# Interface replacements in a minibinder against an Actinomycetes protein

The target was an unannotated protein, or possibly one domain of it, from an Actinomycetes bacterium.

Target sequence: MSRVVALDHGSARCGVASSDPSGTIVTPLEAIAKPDTPAGMEAIKDVVQEREAALVIVGLPLGMDGGTTEQTNRVQHFAAQLRKLLSPVEVEVFDERLTTKAAQEIGGNSSEDSRAAAVLLERWLAVSEEQ

Starting binder: MSRRERRRRIRRLRRRVRRYLRKMEVIFELLQEYRDDPGLREWYKDTARRQFRALENLMARSPYLDEEVRRRYRRIKRLYEEIMNQ

Co-folded model of the target and the binder:
Amino acid sequence: MSRVVALDHGSARCGVASSDPSGTIVTPLEAIAKPDTPAGMEAIKDVVQEREAALVIVGLPLGMDGGTTEQTNRVQHFAAQLRKLLSPVEVEVFDERLTTKAAQEIGGNSSEDSRAAAVLLERWLAVSEEQ
Amino acid sequence: MSRRERRRRIRRLRRRVRRYLRKMEVIFELLQEYRDDPGLREWYKDTARRQFRALENLMARSPYLDEEVRRRYRRIKRLYEEIMNQ
């Protein structure tokens, strides 16, 4: 089973989660500070390498009507940077419109950010299992 | 609904039930492995609650499960209740 890493991008923190070796259950990992900086990007690369992930998914925050927002564009740019950095590991964006983030605290803690990434990955796995 | 369509639906439900049974088994293994990590223990317990609720809903909708599957479910239900009702 190949591992999948999920990222929940924010400007201050990036939540991180990984599937277990069997690809069945998802585990939240330590969040990464300031993911858009060179140090943050390198930290993400280190996680992907340590987990030996074959795929990275990034939550894509669309507007409630499905339209793009400034946050959407920032995340798409982030994903494009990751594709260059992590090649040949694939990077996929995944629509998170039905993901509930309203309870996340402003400036939150690492465990809450990474729990959001874990929920995203669980949803992605559920969609994949339907096929 | 034709008889063939009903059979295909039953097979799909059986596969889903088996997937959730396997997920519960993995979660219990992870709870034991990470018993000394309160954060991950809490996370895996929350995962177990979500997955077991889904499993219960599937069991209620799946009238033609074989005895092997029912036996696994009973075992998993006992373990779940033991772990969650400390």

All structures and effects on binding described here were computed predictions, not laboratory measurements.

## Binder helices 1 and 2 around target Thr24–Pro28

In the binder, Leu40→Val with Arg50→Ser was predicted to weaken binding greatly relative to the starting design. On helix 2, Leu40 had rested against target Pro28, and Arg50 had formed a salt bridge with target Glu122. The mutant could not be placed reliably, but a shorter hydrophobic side chain and a missing charge were both plausible causes.

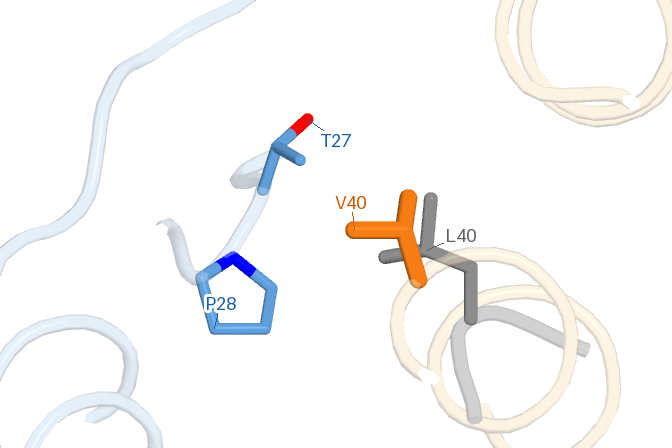
Binder Leu40→Val beside target Thr27 and Pro28, with the old side chain gray, the new one orange and target residues blue. Here and below, any dashes link polar atoms that lie close in one sampled model; only those that persist from model to model count as bonds in the text.

Lys23→Leu with Glu42→Pro, also made in the starting binder, was predicted to weaken binding. Lys23 had touched target Thr24 and paired with target Glu129, while Glu42 had only grazed target Arg115. The new arrangement was uncertain, though leucine offered no charge and proline may have distorted helix 2.

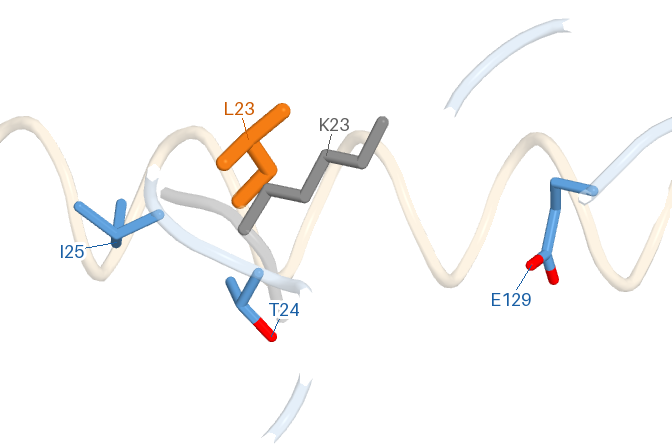
Binder Lys23→Leu with target Thr24, Ile25 and Glu129.

The binder replacements Ile27→Val and Gln51→His were predicted to strengthen binding, and this mutant became the current lead. Val27 kept the contact with target Ile25, and His51 brushed target Ile25 and Glu122, where glutamine had lacked a steady partner. Elsewhere, binder Arg19 reached target Glu129, while target Thr24 gained a backbone hydrogen bond from binder Lys23 and packing from binder Val26. Helix 1 may have settled more snugly, though neither replacement could be credited alone.

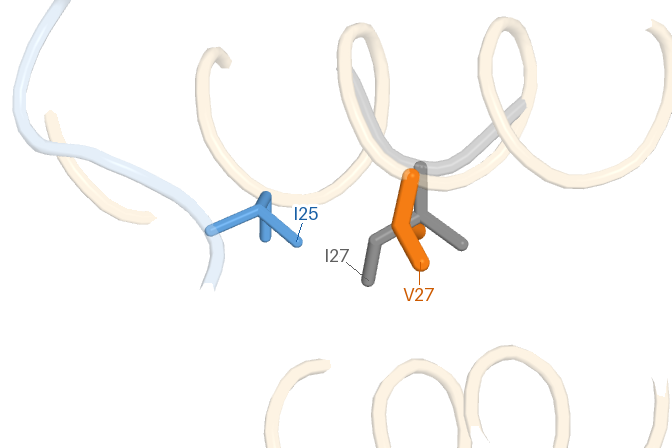
Binder Ile27→Val next to target Ile25.

Against this current lead, Lys23→Arg with Arg50→His was predicted to weaken binding sharply. Arg23 preserved the salt bridge to target Glu129, but binder positions 23 and 26 both let go of target Thr24. His50, shorter than arginine and mostly uncharged, lost the bridge to target Glu122.

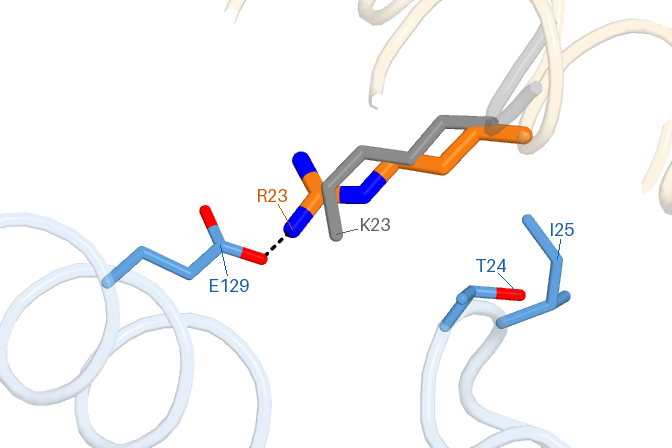
Binder Lys23→Arg near target Thr24, Ile25 and Glu129.

A binder carrying Val26→Ser and Leu40→Phe was predicted to bind far more weakly. Its Val26 had covered target Thr24 and Ile25, and its Leu40 had met target Pro28. No dependable complex emerged. Serine may have been too small and polar for its patch, or phenylalanine too bulky beside the proline.

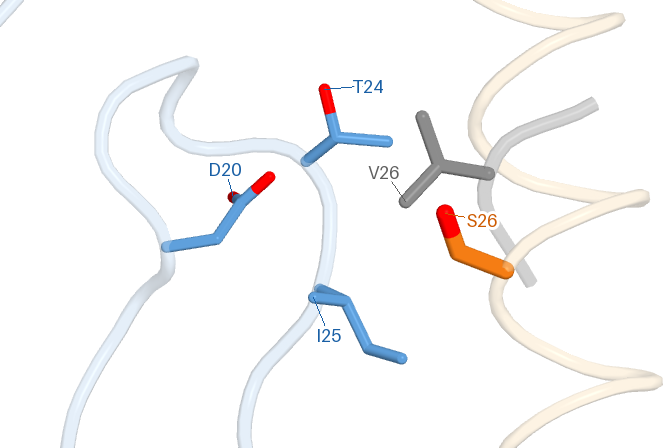
Binder Val26→Ser with target Asp20, Thr24 and Ile25.

Combining binder Leu40→Phe with Arg50→Glu was predicted to weaken binding severely. The old residues had engaged target Pro28 and Glu122, respectively, and the new contacts were unresolved. Glutamate would be expected to repel the carboxylate that arginine had attracted, although phenylalanine may also have contributed.

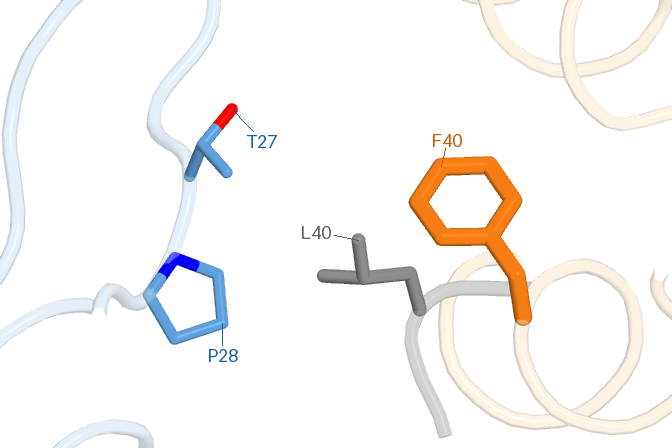
Binder Leu40→Phe, overlaid on the earlier design's pose, beside target Thr27 and Pro28.

Leu30→Arg and Leu40→Ile in the binder were together predicted to weaken binding. Position 30 still lay against target Ile25 and position 40 against target Pro28, so the contacts did not explain the decline. Putting a charge beside the nonpolar Ile25 was one possible cost.

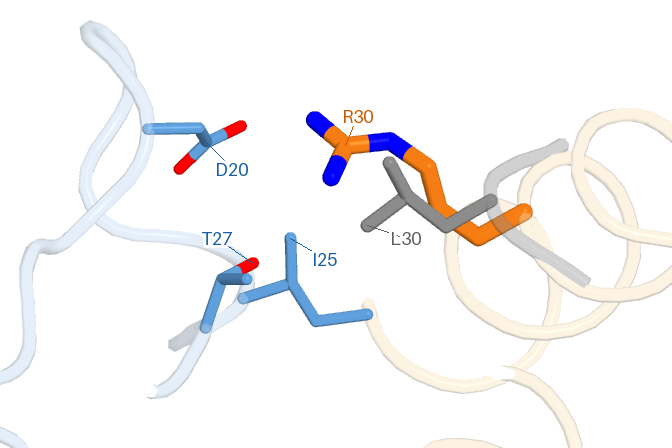
Binder Leu30→Arg among target Asp20, Ile25 and Thr27.

The binder pair Val26→Ile and Leu30→Val was predicted to weaken binding. Both positions stayed against target Ile25, and Ile26 still touched target Thr24, but binder Lys23 lost its hydrogen bond to that threonine's backbone. The fit to this loop seemed to depend on shape as well as hydrophobicity.

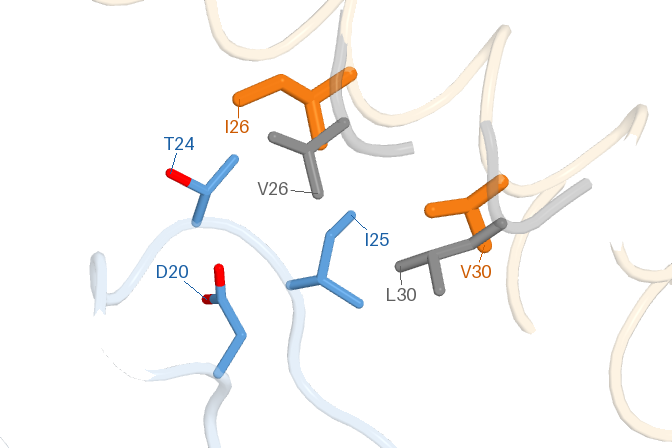
Binder Val26→Ile and Leu30→Val with target Asp20, Thr24 and Ile25.

## The target strand and its surroundings

Binder Tyr44→Asn with His51→Lys was predicted to weaken binding greatly. Tyr44 had leaned on target Ile25 and hydrogen-bonded to target Thr27, whereas His51 had only skimmed target Ile25 and Glu122. The mutant's placement was unreliable, but asparagine may have lacked the ring's reach and surface.

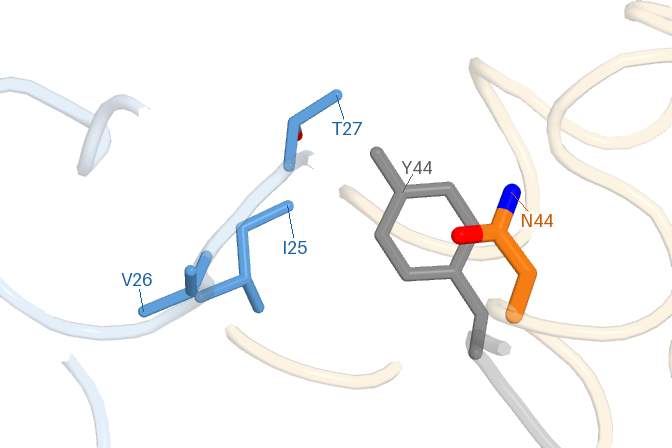
Binder Tyr44→Asn facing target Ile25, Val26 and Thr27.

Introducing Arg16→Phe and His51→Met into the current lead was predicted to weaken binding sharply. Arg16 had made only a glancing contact with target Glu130, as had His51 with target Ile25 and Glu122. These light contacts did not account for so large an effect, and the mutant had no trustworthy bound structure.

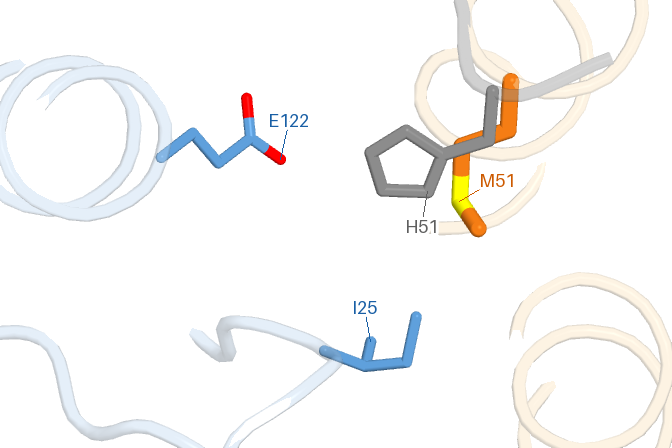
Binder His51→Met near target Ile25 and Glu122.

Lys23→Pro with Tyr44→Asp in the binder was predicted to weaken binding severely. Lys23 had held target Thr24 and Glu129, and Tyr44 had held target Ile25 and Thr27. The new contacts could not be established. Proline probably disturbed helix 1 besides removing a charge, while aspartate put a short acid near a hydrophobic side chain.

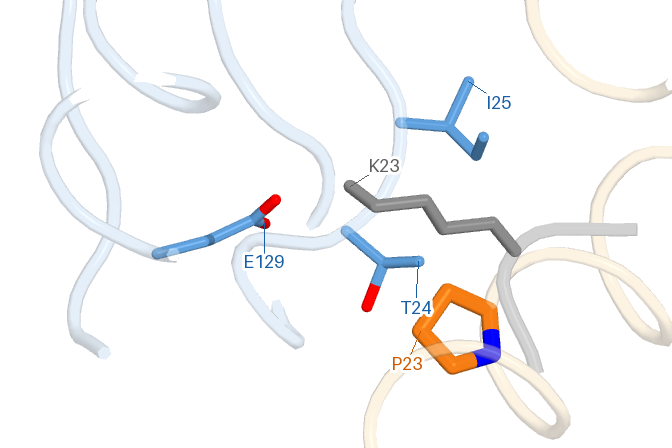
Binder Lys23→Pro, overlaid on the earlier design's pose, with target Thr24, Ile25 and Glu129.

Together, binder Arg22→Tyr and Leu30→Val were predicted to weaken binding. Position 22 still grazed target Thr24, and position 30 still met target Ile25. Binder Arg19 gained a hydrogen bond to the backbone of target Ser22, but binder Lys23 lost its bond to target Thr24. Both mutants containing Val30 shared that loss, suggesting that the longer leucine helped seat the helix.

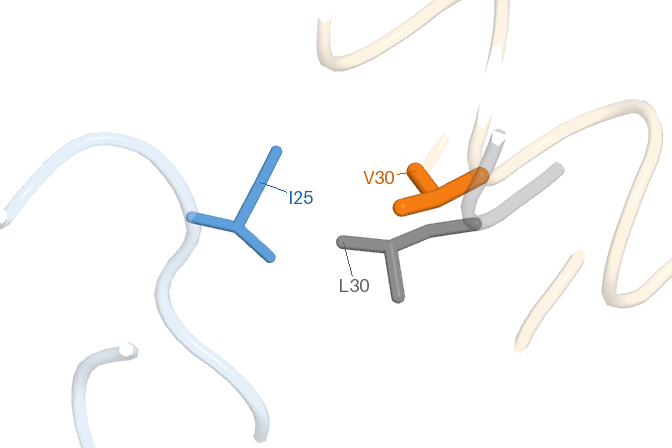
Binder Leu30→Val beside target Ile25.

On binder helix 2, Trp43→Tyr with Thr47→His was predicted to weaken binding greatly. Trp43 had hydrogen-bonded to the backbone of target Val26 while nestling among target Pro28, Arg115 and Ala118. Thr47 had lightly touched target Ile25 and Glu122. The mutant's position was uncertain, but tyrosine probably could not match the indole's breadth and bonding geometry, and histidine may have added crowding.

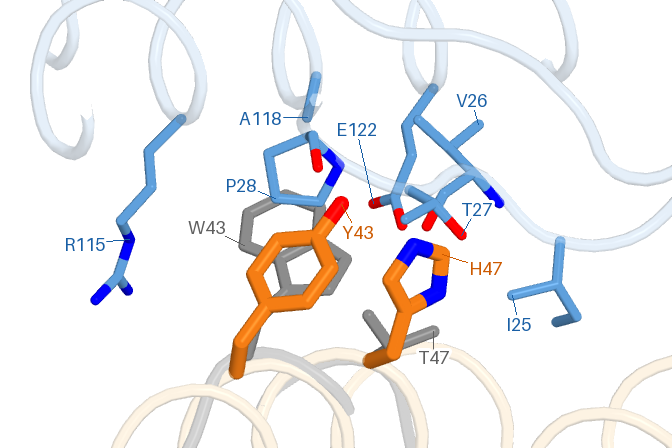
Binder Trp43→Tyr and Thr47→His, overlaid on the earlier design's pose, with target Ile25–Pro28, Arg115, Ala118 and Glu122.

Binder Arg22→Lys with Tyr44→His was predicted to strengthen binding, and both were carried into the current lead. Lys22 remained peripheral, brushing target Ser22 as well as Thr24. His44 kept the hydrogen bond to target Thr27 and packed against that residue instead of Ile25. Binder Tyr34 and Leu40 also closed onto target Thr27, and binder Val26 reached target Asp20, while binder Lys23 and Val26 stopped packing against target Thr24. The smaller ring may have allowed a closer approach to the strand, although it was not tested alone.

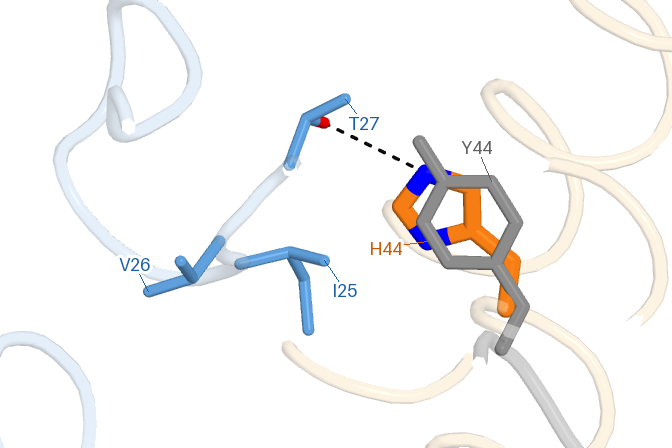
Binder Tyr44→His facing target Ile25, Val26 and Thr27.

## Outlying binder positions and the central contact face

In the current lead, Arg4→Gly with Phe52→Tyr was predicted to leave binding essentially unchanged, and the pair was not kept. Neither position engaged the target steadily before or after, which probably explained the tolerance.

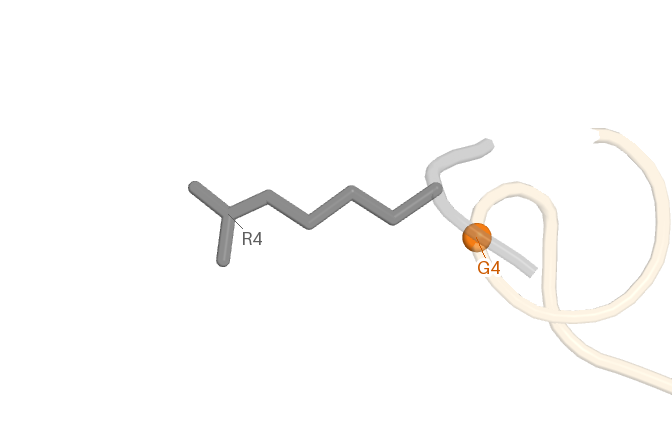
Binder Arg4→Gly, with no target residue near enough to draw.

Leu30→Ile with Arg50→Ile in the binder was predicted to weaken binding sharply. Ile30 stayed against target Ile25, but Ile50 lost the salt bridge to target Glu122. Binder Lys23 and Val26 regained packing with target Thr24, while Lys23 left target Ile25 and binder Arg19 lost a hydrogen bond to the backbone of target Glu129. The missing bridge was a likely contributor, given the other mutants lacking Arg50.

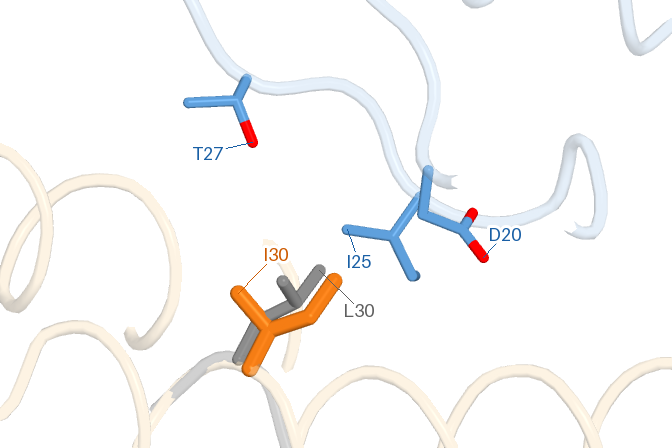
Binder Leu30→Ile among target Asp20, Ile25 and Thr27.

For binder Gln32→Glu with Arg53→Ala, predicted binding stayed about the same, and the current lead was retained. Neither the old nor the new side chains had a steady target partner. Binder Arg19 lost its hydrogen bond to the backbone of target Glu129, suggesting that this bond mattered little.

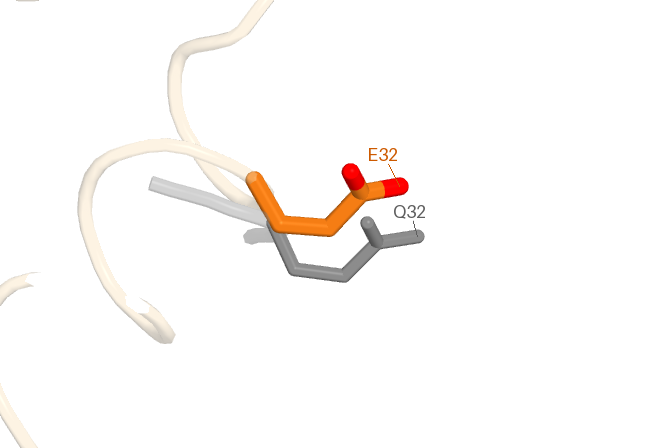
Binder Gln32→Glu, with no target residue close enough to show.

Gly39→Glu with His44→Trp on binder helix 2 was predicted to weaken binding greatly. Position 39 traded a faint contact with target Arg115 for one with target Ser111. Trp44 covered target Ile25 and Thr27 but lacked histidine's hydrogen bond, and the binder shifted, perhaps to accommodate the larger ring. Binder Lys23 and Val27 left target Ile25, and binder Val26 moved from target Asp20 to Thr24. A new salt bridge from binder Arg16 to target Glu130 and a hydrogen bond from binder Lys23 to the backbone of target Gly23 apparently did not compensate.

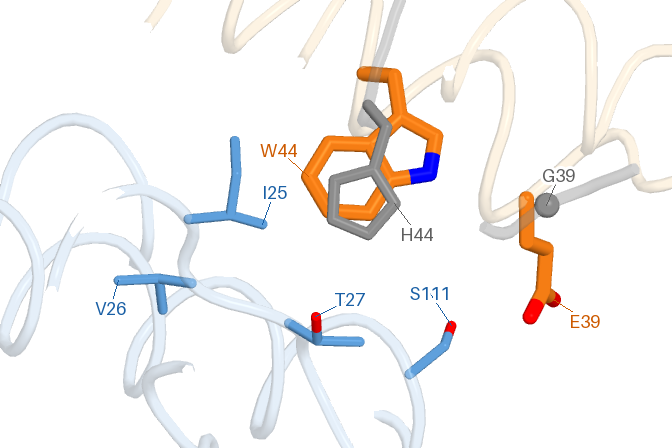
Binder His44→Trp and Gly39→Glu with target Ile25, Val26, Thr27 and Ser111.

## The whole interface

The best design carried Arg22→Lys, Ile27→Val, Tyr44→His and Gln51→His, which together were predicted to strengthen binding greatly over the start.

Final binder: MSRRERRRRIRRLRRRVRRYLKKMEVVFELLQEYRDDPGLREWHKDTARRHFRALENLMARSPYLDEEVRRRYRRIKRLYEEIMNQ

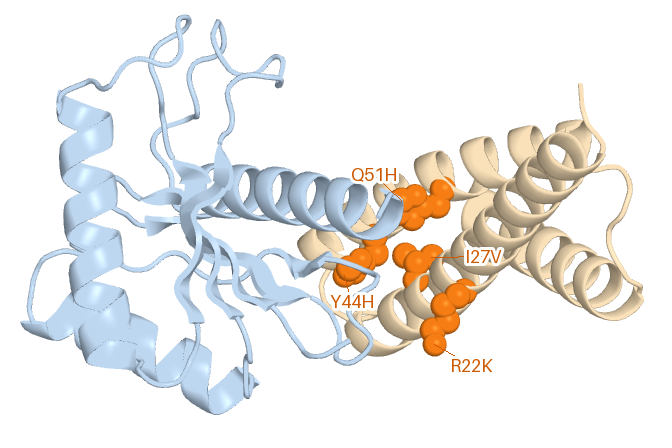
The final complex, with the target pale blue, the binder pale orange and side chains differing from the start as orange spheres.

The predictions favored a binder that surrounded target Ile25 with compact aliphatic side chains, namely Val26, Val27 and Leu30, supported by Thr47. Along the target strand, they favored binder Trp43 bonding to the backbone of target Val26, binder Leu40 against target Thr27 and Pro28, and binder Tyr34 and His44 against target Thr27, with a small hydrogen-bonding ring at 44. Long, positive side chains completed the site, with binder Lys23 pairing with target Glu129 and binder Arg50 with target Glu122.

Because replacements came in pairs, preferences at single positions remained inferences. The predictions consistently disfavored mutants that replaced binder Lys23, Leu30, Leu40 or Arg50. They also went against those with proline in a contacting helix, serine or isoleucine at binder position 26, tyrosine at 43, or asparagine, aspartate or bulky tryptophan at 44.